The binder covers a largely helical surface of a tail assembly protein from an unclassified Sextaecvirus, where aromatic and aliphatic side chains lie among acidic residues and beside a short loop. All structures and outcomes described here are computed predictions that no experiment has verified.

Target sequence: MARKKQITIKLEDAQGEVKEYKAGKIMARTTRDAMKMYSQFEQVDEKGNPVLSEVEQIDLMIELVADSIFRREDEVTYDSILDGVESDKLTDVLQECIMNAMGISEEDVKEVEEGK

Starting binder, a 68-residue minibinder: SPFKEIAQFFKDNGMPNELRSIMRTIMQRIREMIREAEGKDEEKAARLRKLLLIVQFLLMKANTQFSQ

Here is the predicted structure of the unmutated complex.
């Protein structure tokens, strides 16, 4: 059934085999975890620079995905994400997981960016 | 759309702190509108909460794209 959007992640293991994992239902804990993360991303110093460094921002995204969104999947961890996603695709993979977990569609984002 | 043109201008000119400031102002206004709608017009409040999530996602995306 295509009524519910499944949240998945594809990770390449040490043997080069791509495995797909499913997150299950998003519960209130994950919503709360994401709200905490967004609050940290909103913090800026007096000059308007993010308080979080780039590494800290990426680490928070990985932790939300691994420890909250995919909390029921023992094989989806901080390390397995870093080792199993190509470096030029990491940010996109994380953003897609987070977008889907929050119930945001690509159409919703596009409408906001276009001012509709 | 004047908003879309302004956002595109900031992206084209590499002005990330200015864009972040505008987005934070927009988020604050959305939060104020949510507070005004709660208990009176829950359908409007729900739409605004979804809008807030989208803008928060866009801020996250902008932060991770400008840090090169």
């Amino acid at each position: 059934m295509a009524r519910k959007k499944q949240i998945t992640i594809k990770l390449e293991d040490a043997q080069g085999e791509v495995k797909e994992y499913k997150a299950g239902k998003i519960m209130a804990r994950t919503t709360r975890d994401a709200m905490k993360m967004y609050s940290q991303f909103e913090q800026v110093d007096e000059k308007g620079n993010p308080v979080l460094s780039e590494v800290e921002q990426i680490d928070l995204m990985i932790e939300l995905v691994a420890d909250s969104i995919f909390r029921r999947e023992d094989e989806v961890t901080y390390d397995s994400i870093l080792d199993g996603v190509e470096s030029d695709k990491l940010t996109d993979v994380l953003q897609e997981c987070i977008m889907n977990a929050m119930g945001i569609s690509e159409e919703d984002v596009k409408e906001v960016e276009e001012g509709k | 759309s004047p908003f879309k043109e302004i956002a595109q201008f900031f992206k084209d000119n590499g002005m990330p702190n200015e864009l972040r400031s505008i987005m934070r102002t927009i988020m604050q206004r959305i939060r104020e509108m949510i507070r005004e709608a709660e208990g009176k017009d829950e359908e409007k409040a729900a739409r605004l909460r979804k809008l807030l999530l989208i803008v928060q996602f866009l801020l996250m995306k902008a932060n991770t794209q400008f840090s090169q």

In the starting design, binder helix 3 lays I54, F57 and M60 across a nonpolar stretch of the target that includes Y38, F41, I98, M99 and I104. On binder helix 2, N17, R20 and R24 meet the target loop from V44 to P50, and R31 forms a salt bridge with target E42. All mutations are in the binder, and each variant is built from and compared with the best design so far.

Given K61M, the variant is expected to bind the target far better than the starting design. The lysine, on helix 3, only grazes target Q95 and E113, whereas methionine settles against Q95. The binder's N-terminal end also joins the interface: P2 and the F3 backbone reach target E113, and K4 forms a salt bridge with target D92. An uncharged side chain here may let this end sit closer to the target. K61M is carried forward.

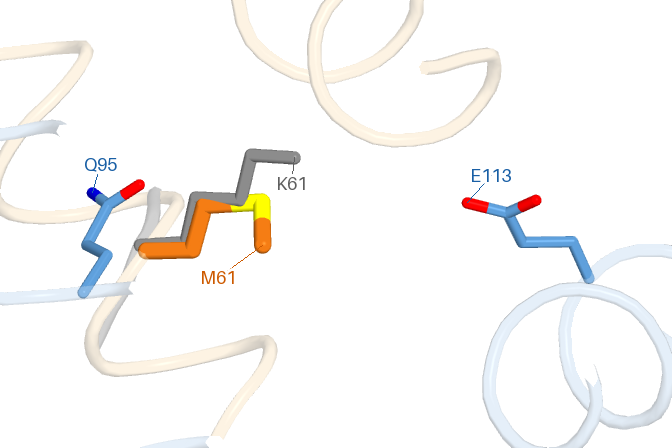
K61M with target Q95 and E113, showing the old side chain in gray, the new one in orange and the target's residues in blue. Here and below, any dashes link polar atoms that lie close in one sampled model; the text goes by what most predictions agree on, which may be fewer bonds.

The F57H variant's engagement with the target likely strengthens. Phenylalanine at this helix 3 position rests among target Q95, I98, M99 and I104. Histidine keeps the contacts with I98, M99 and I104, and also leans on target Y38 and forms a hydrogen bond with it. The site appears to suit a ring that can both cover nonpolar surface and pair with a polar group. F57H is retained.

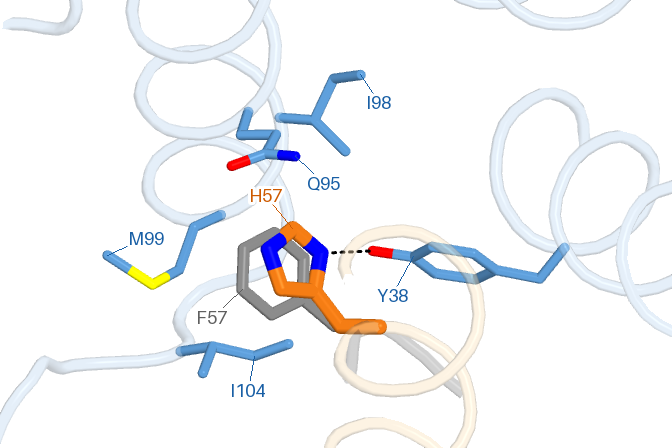
F57H with target Y38, Q95, I98, M99 and I104.

When introduced near the end of helix 3, T64V is predicted to improve binding. Threonine touches target M61 and T91 and makes a hydrogen bond to target Q95. Valine, similar in shape but with a methyl in place of the hydroxyl, keeps the first two contacts and gives up the bond, while binder K4 also loses a hydrogen bond to Q95. Nonpolar contact beside the target methionine seems to be worth more than the hydroxyl. T64V joins the design.

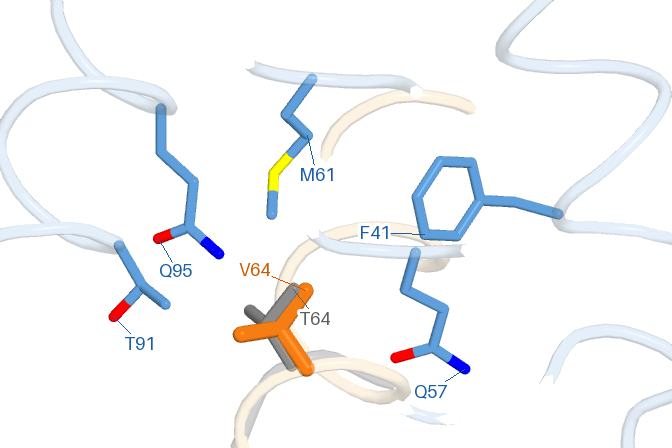
T64V with target F41, Q57, M61, T91 and Q95.

For S67E, predicted binding is about level with the best design so far. The serine, at the tip of helix 3, touches target E54 and forms a hydrogen bond with target Q57. Glutamate loses that bond and brings a negative charge close to E54. New contacts from binder L51 and I54, to target V112 and V109 respectively, may offset the cost. Serine stays.

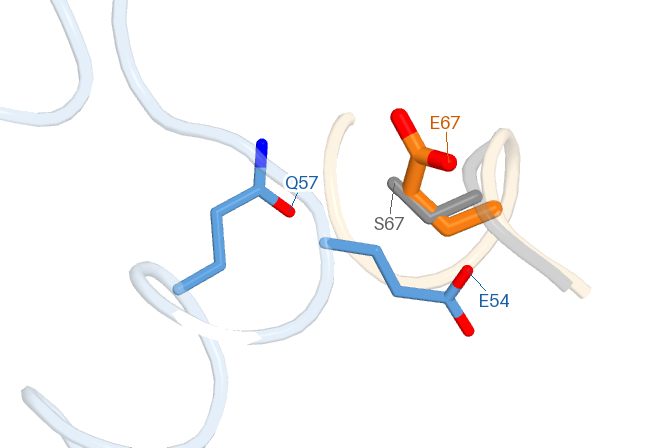
S67E with target E54 and Q57.

R20Q makes the binder bind less well in the model. Both arginine and glutamine at this helix 2 position lie against P50 in the target loop, and the only other change is an added contact between binder N63 and target F41. The contacts do not explain the decline, and the mutation is dropped.

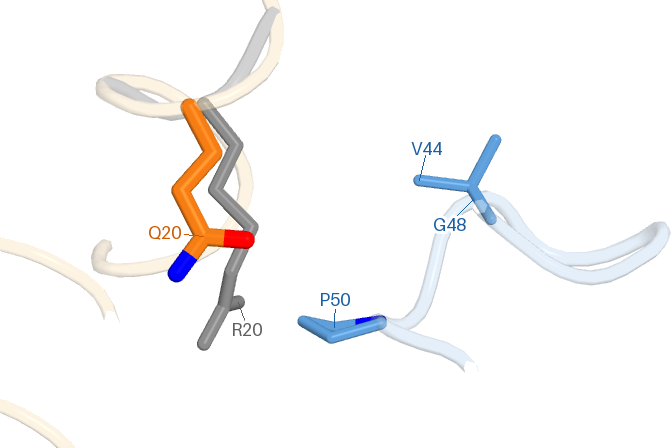
R20Q with target V44, G48 and P50.

Set against the best design so far, the reversion H57F is predicted to be worse. Phenylalanine still reaches target Q95, I98, M99 and I104, but it cannot make the hydrogen bond to target Y38 and no longer touches that ring. Binder M60 also loses Y38, and binder R24 loses its hydrogen bond to the target E42 backbone. The comparison favors histidine in a second background, supporting a role for the link to Y38. H57 is kept.

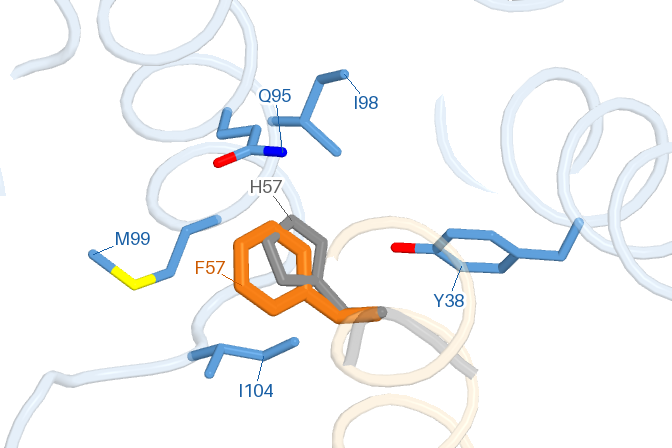
H57F with target Y38, Q95, I98, M99 and I104.

With S1M/K4R/M27I, the variant is expected to surpass the best design so far in binding. Position 1 only brushes target E113 as either residue, and isoleucine at position 27, on helix 2, lies against target E42 as methionine does. On helix 1, arginine at position 4 keeps the salt bridge to target D92 and adds a hydrogen bond to target Q95. That bond is a plausible contributor, but the mutations arrive together and none can be credited alone. All three are carried forward.

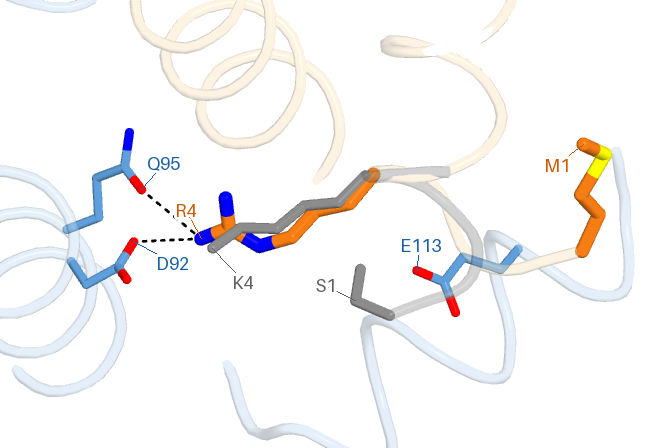
K4R and S1M with target D92, Q95 and E113.

The F3L variant's hold on the target likely remains steady. Leucine, like phenylalanine, touches target E113 from helix 1, and the hydrogen bond to E113 survives, consistent with its coming from the binder backbone. Binder R4 loses its bonds to target D92 and Q95, while binder H57 gains one to Q95. The aromatic ring appears dispensable, but replacing it brings no gain, and F3 stays.

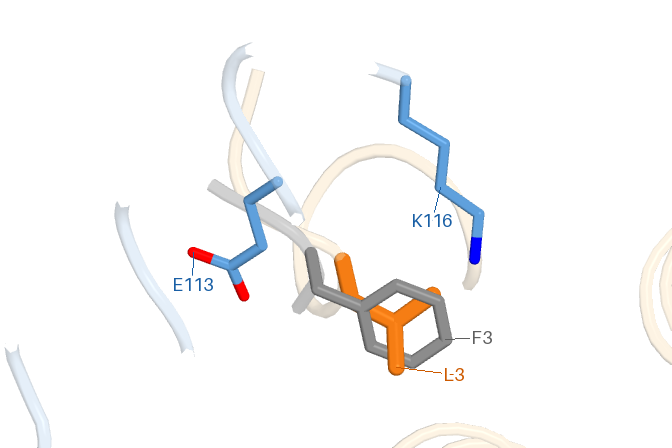
F3L with target E113 and K116.

Placed in helix 2, R31N is predicted to impair binding severely. Arginine forms a salt bridge with target E42, whereas the shorter, neutral asparagine makes no lasting contact with the target. Farther away, binder R4 and M60 lose target Q95, and binder Q68 loses its hydrogen bond to target T91. The charge pair may help seat the binder as a whole. R31N is discarded.

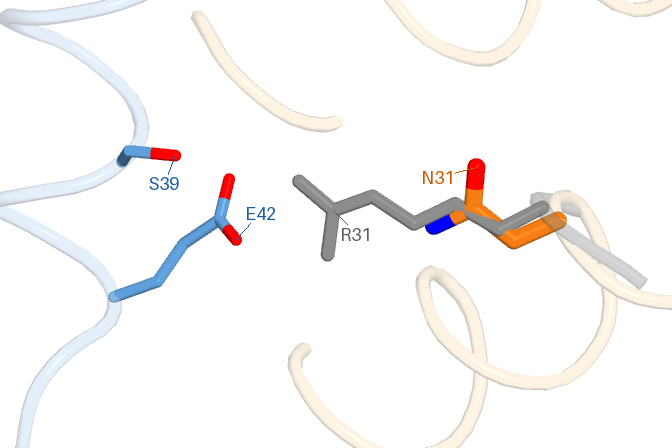
R31N with target S39 and E42.

For L53I, the prediction is essentially unchanged binding. Leucine at this helix 3 position touches target Y38, and isoleucine instead touches target M102 and I104. One nonpolar contact is traded for others, apparently at similar value, and leucine is kept.

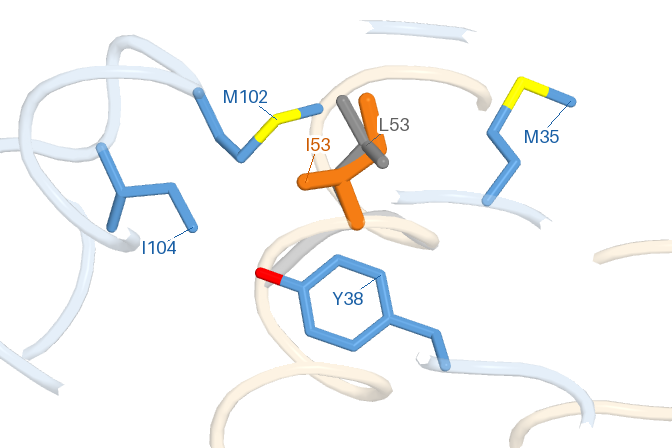
L53I with target M35, Y38, M102 and I104.

L58W leaves the binder's modelled affinity about where it is. The leucine, on helix 3, only skims target V109, V112 and K116, while the larger tryptophan lies against all of them and E113. In exchange, binder F3 loses side-chain contact with target E113, I54 loses target V112, and R4 loses its bond to target Q95. The ring seems to displace contacts about as much as it adds them, and it is not adopted.

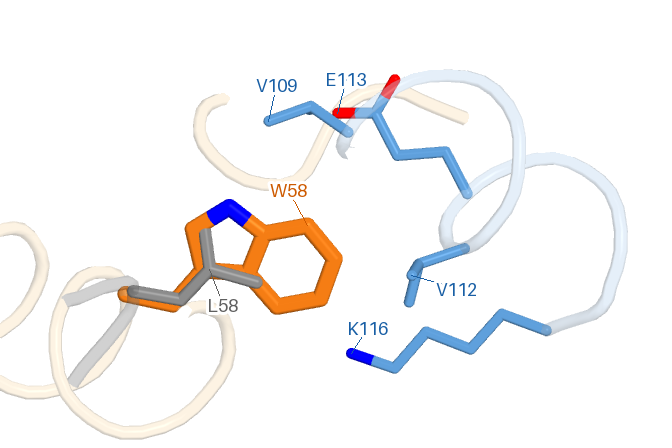
L58W with target V109, V112, E113 and K116.

Relative to the best design so far, I27K/Q56A/S67T is predicted to bind far worse. Lysine at position 27 forms a salt bridge with target E42, but the bridge from binder R31 disappears. Alanine at position 56, on helix 3, still touches target Y38 but cannot make glutamine's hydrogen bond to E42. Threonine at position 67 keeps the bond to target Q57 and loses contact with target E54. Binder N17 and R24 also lose contacts with the target loop. Disruption around E42 is a reasonable explanation, although no mutation is isolated. None is kept.

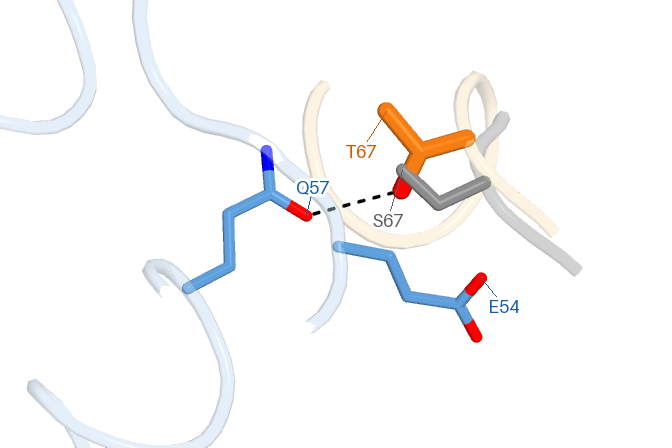
S67T with target E54 and Q57.

Given R24E, the variant is expected to fall far short of the best design so far in binding. From helix 2, arginine donates a hydrogen bond to the backbone of target E42 and rests against target V44. Glutamate holds neither contact, and binder I27 loses E42 while N17 loses the backbone of target K47. A carboxylate cannot act as the donor and is probably repelled by this acidic part of the target. R24 stays.

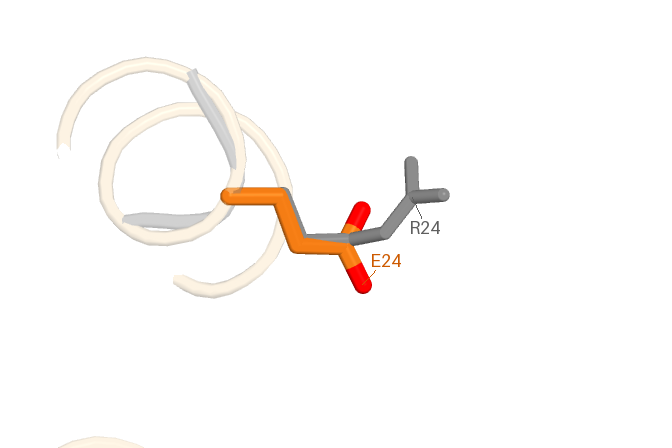
R24E, with the old binder laid onto the new pose and no target residue close enough to be drawn.

When R20Q is tested again, now in the design carrying S1M/K4R/M27I, engagement with the target likely weakens. Glutamine keeps only a faint contact with target P50. Binder N17 loses its contacts with target K47 and G48, and binder R24 loses its hydrogen bond to the target E42 backbone. Helix 2 appears to sit more loosely on the loop, and the mutation is again dropped.

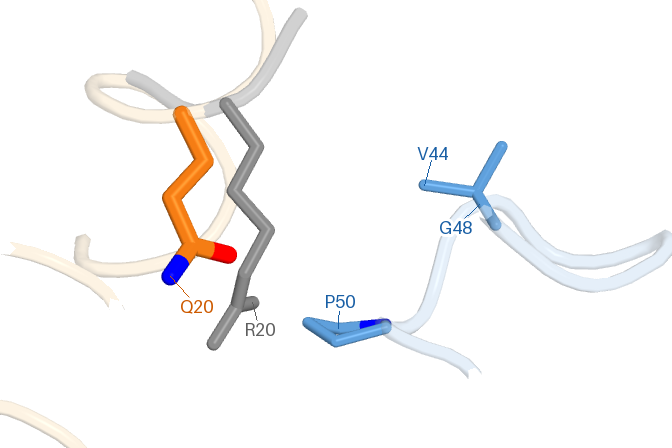
R20Q with target V44, G48 and P50.

Introduced at the same position, R20L has little predicted effect on binding. Leucine stays against target P50, although binder N17 and R24 lose the same contacts as in the preceding variant. Those losses therefore do not by themselves explain the result for glutamine, and a positive charge seems unnecessary. The proline may favor nonpolar surface, which leucine and the long stem of arginine both supply. R20 is retained.

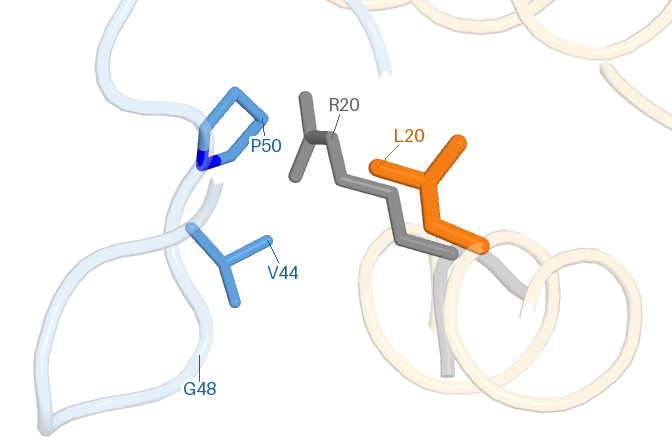
R20L with target V44, G48 and P50.

For M23Y, predicted binding is sharply weakened. The methionine, on helix 2, has only marginal contact with target K116, and tyrosine has no persistent contact with the target. Scattered hydrogen bonds are lost, from binder F3 to target E113, R4 to Q95 and N17 to K47, while binder H57 and N63 gain others. The direct contacts do not account for so large an effect, though the bulky ring may disturb how the binder's helices fit together. M23 stays.

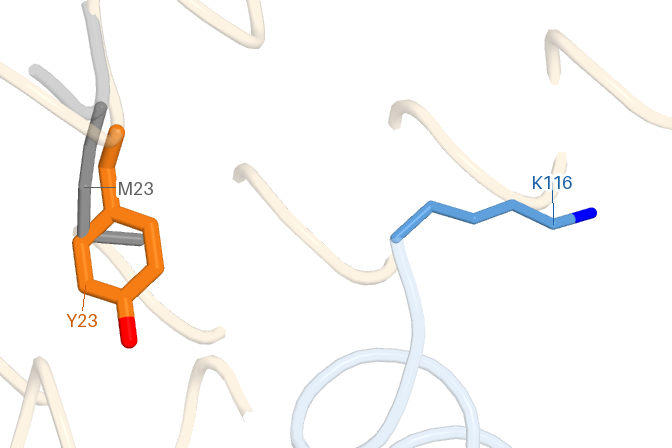
M23Y with target K116.

R31L makes the binder much poorer at binding, according to the model. Leucine cannot form the salt bridge with target E42 and finds no stable contact of its own, and the binder adopts a different pose. Polar and nonpolar neutral replacements both fare badly here, which suggests that the charge and reach of arginine are what matter. R31 is kept.

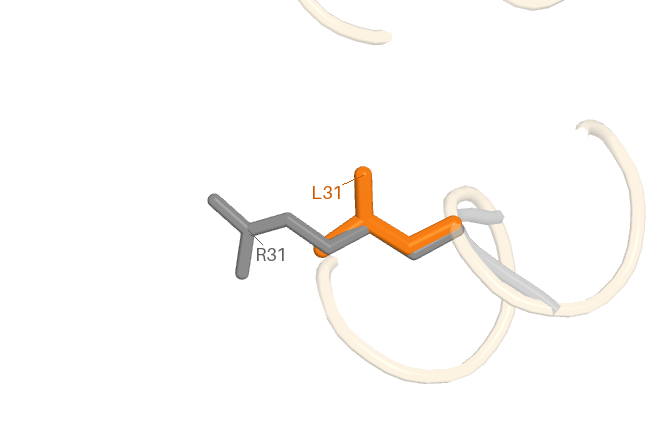
R31L, with the old binder laid onto the new pose and no target residue close enough to be drawn.

Compared with the best design so far, M60V is predicted to bind about equally well. From helix 3, methionine reaches target M37, Y38, F41, M61, Q95 and I98, whereas valine retains only Y38 and F41. Binder R4 and M61 lose target Q95, and binder N63 loses its bond to the target F41 backbone. The contacts do not explain why so much can be lost at so little cost. Methionine stays.

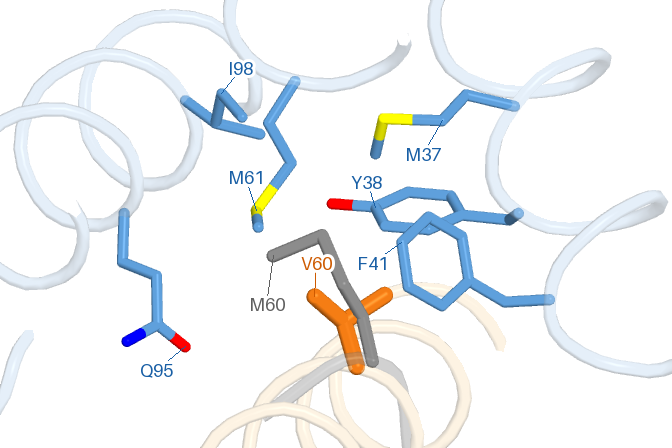
M60V with target M37, Y38, F41, M61, Q95 and I98.

The best design overall carries S1M/K4R/M27I/F57H/K61M/T64V. It is predicted to bind far better than the starting design, with a confidently modelled interface.

Final sequence: MPFREIAQFFKDNGMPNELRSIMRTIIQRIREMIREAEGKDEEKAARLRKLLLIVQHLLMMANVQFSQ

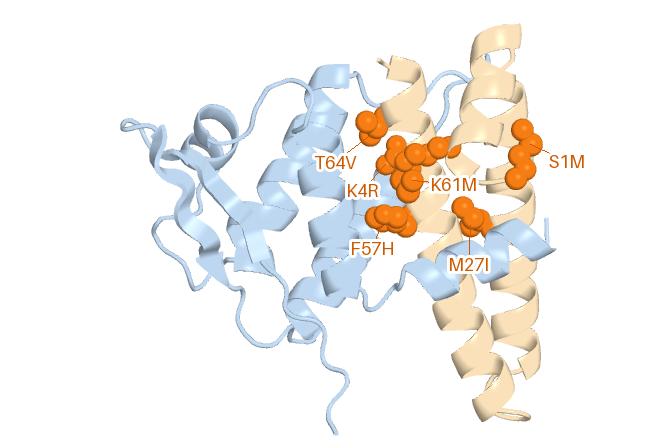
The whole final complex, with the target in pale blue, the binder in pale orange and the side chains that differ from the start as orange spheres.

The predictions favor a binder that holds the region of target E42 from helix 2 while covering the neighboring nonpolar surface with helix 3. On helix 2, they call for arginine at position 31 to pair with the E42 side chain, and arginine at position 24 to reach its backbone and target V44. Position 20 does best with arginine or leucine against target P50. On helix 3, they favor histidine at position 57 for its hydrogen bond to target Y38, methionine over lysine at position 61 beside target Q95, and valine over threonine at position 64 against target M61 and T91. Binder R4, facing target D92 and Q95, and Q56, bonded to target E42, belong to the favored arrangement, though neither is tested alone.

Positions 3, 53, 58 and 60 accept the alternative nonpolar side chains tried, and position 67 tolerates glutamate, all without predicted gain. The predictions argue against a neutral residue at position 31, an acidic one at 24, a bulky aromatic at 23, glutamine at 20, and the combination I27K/Q56A/S67T.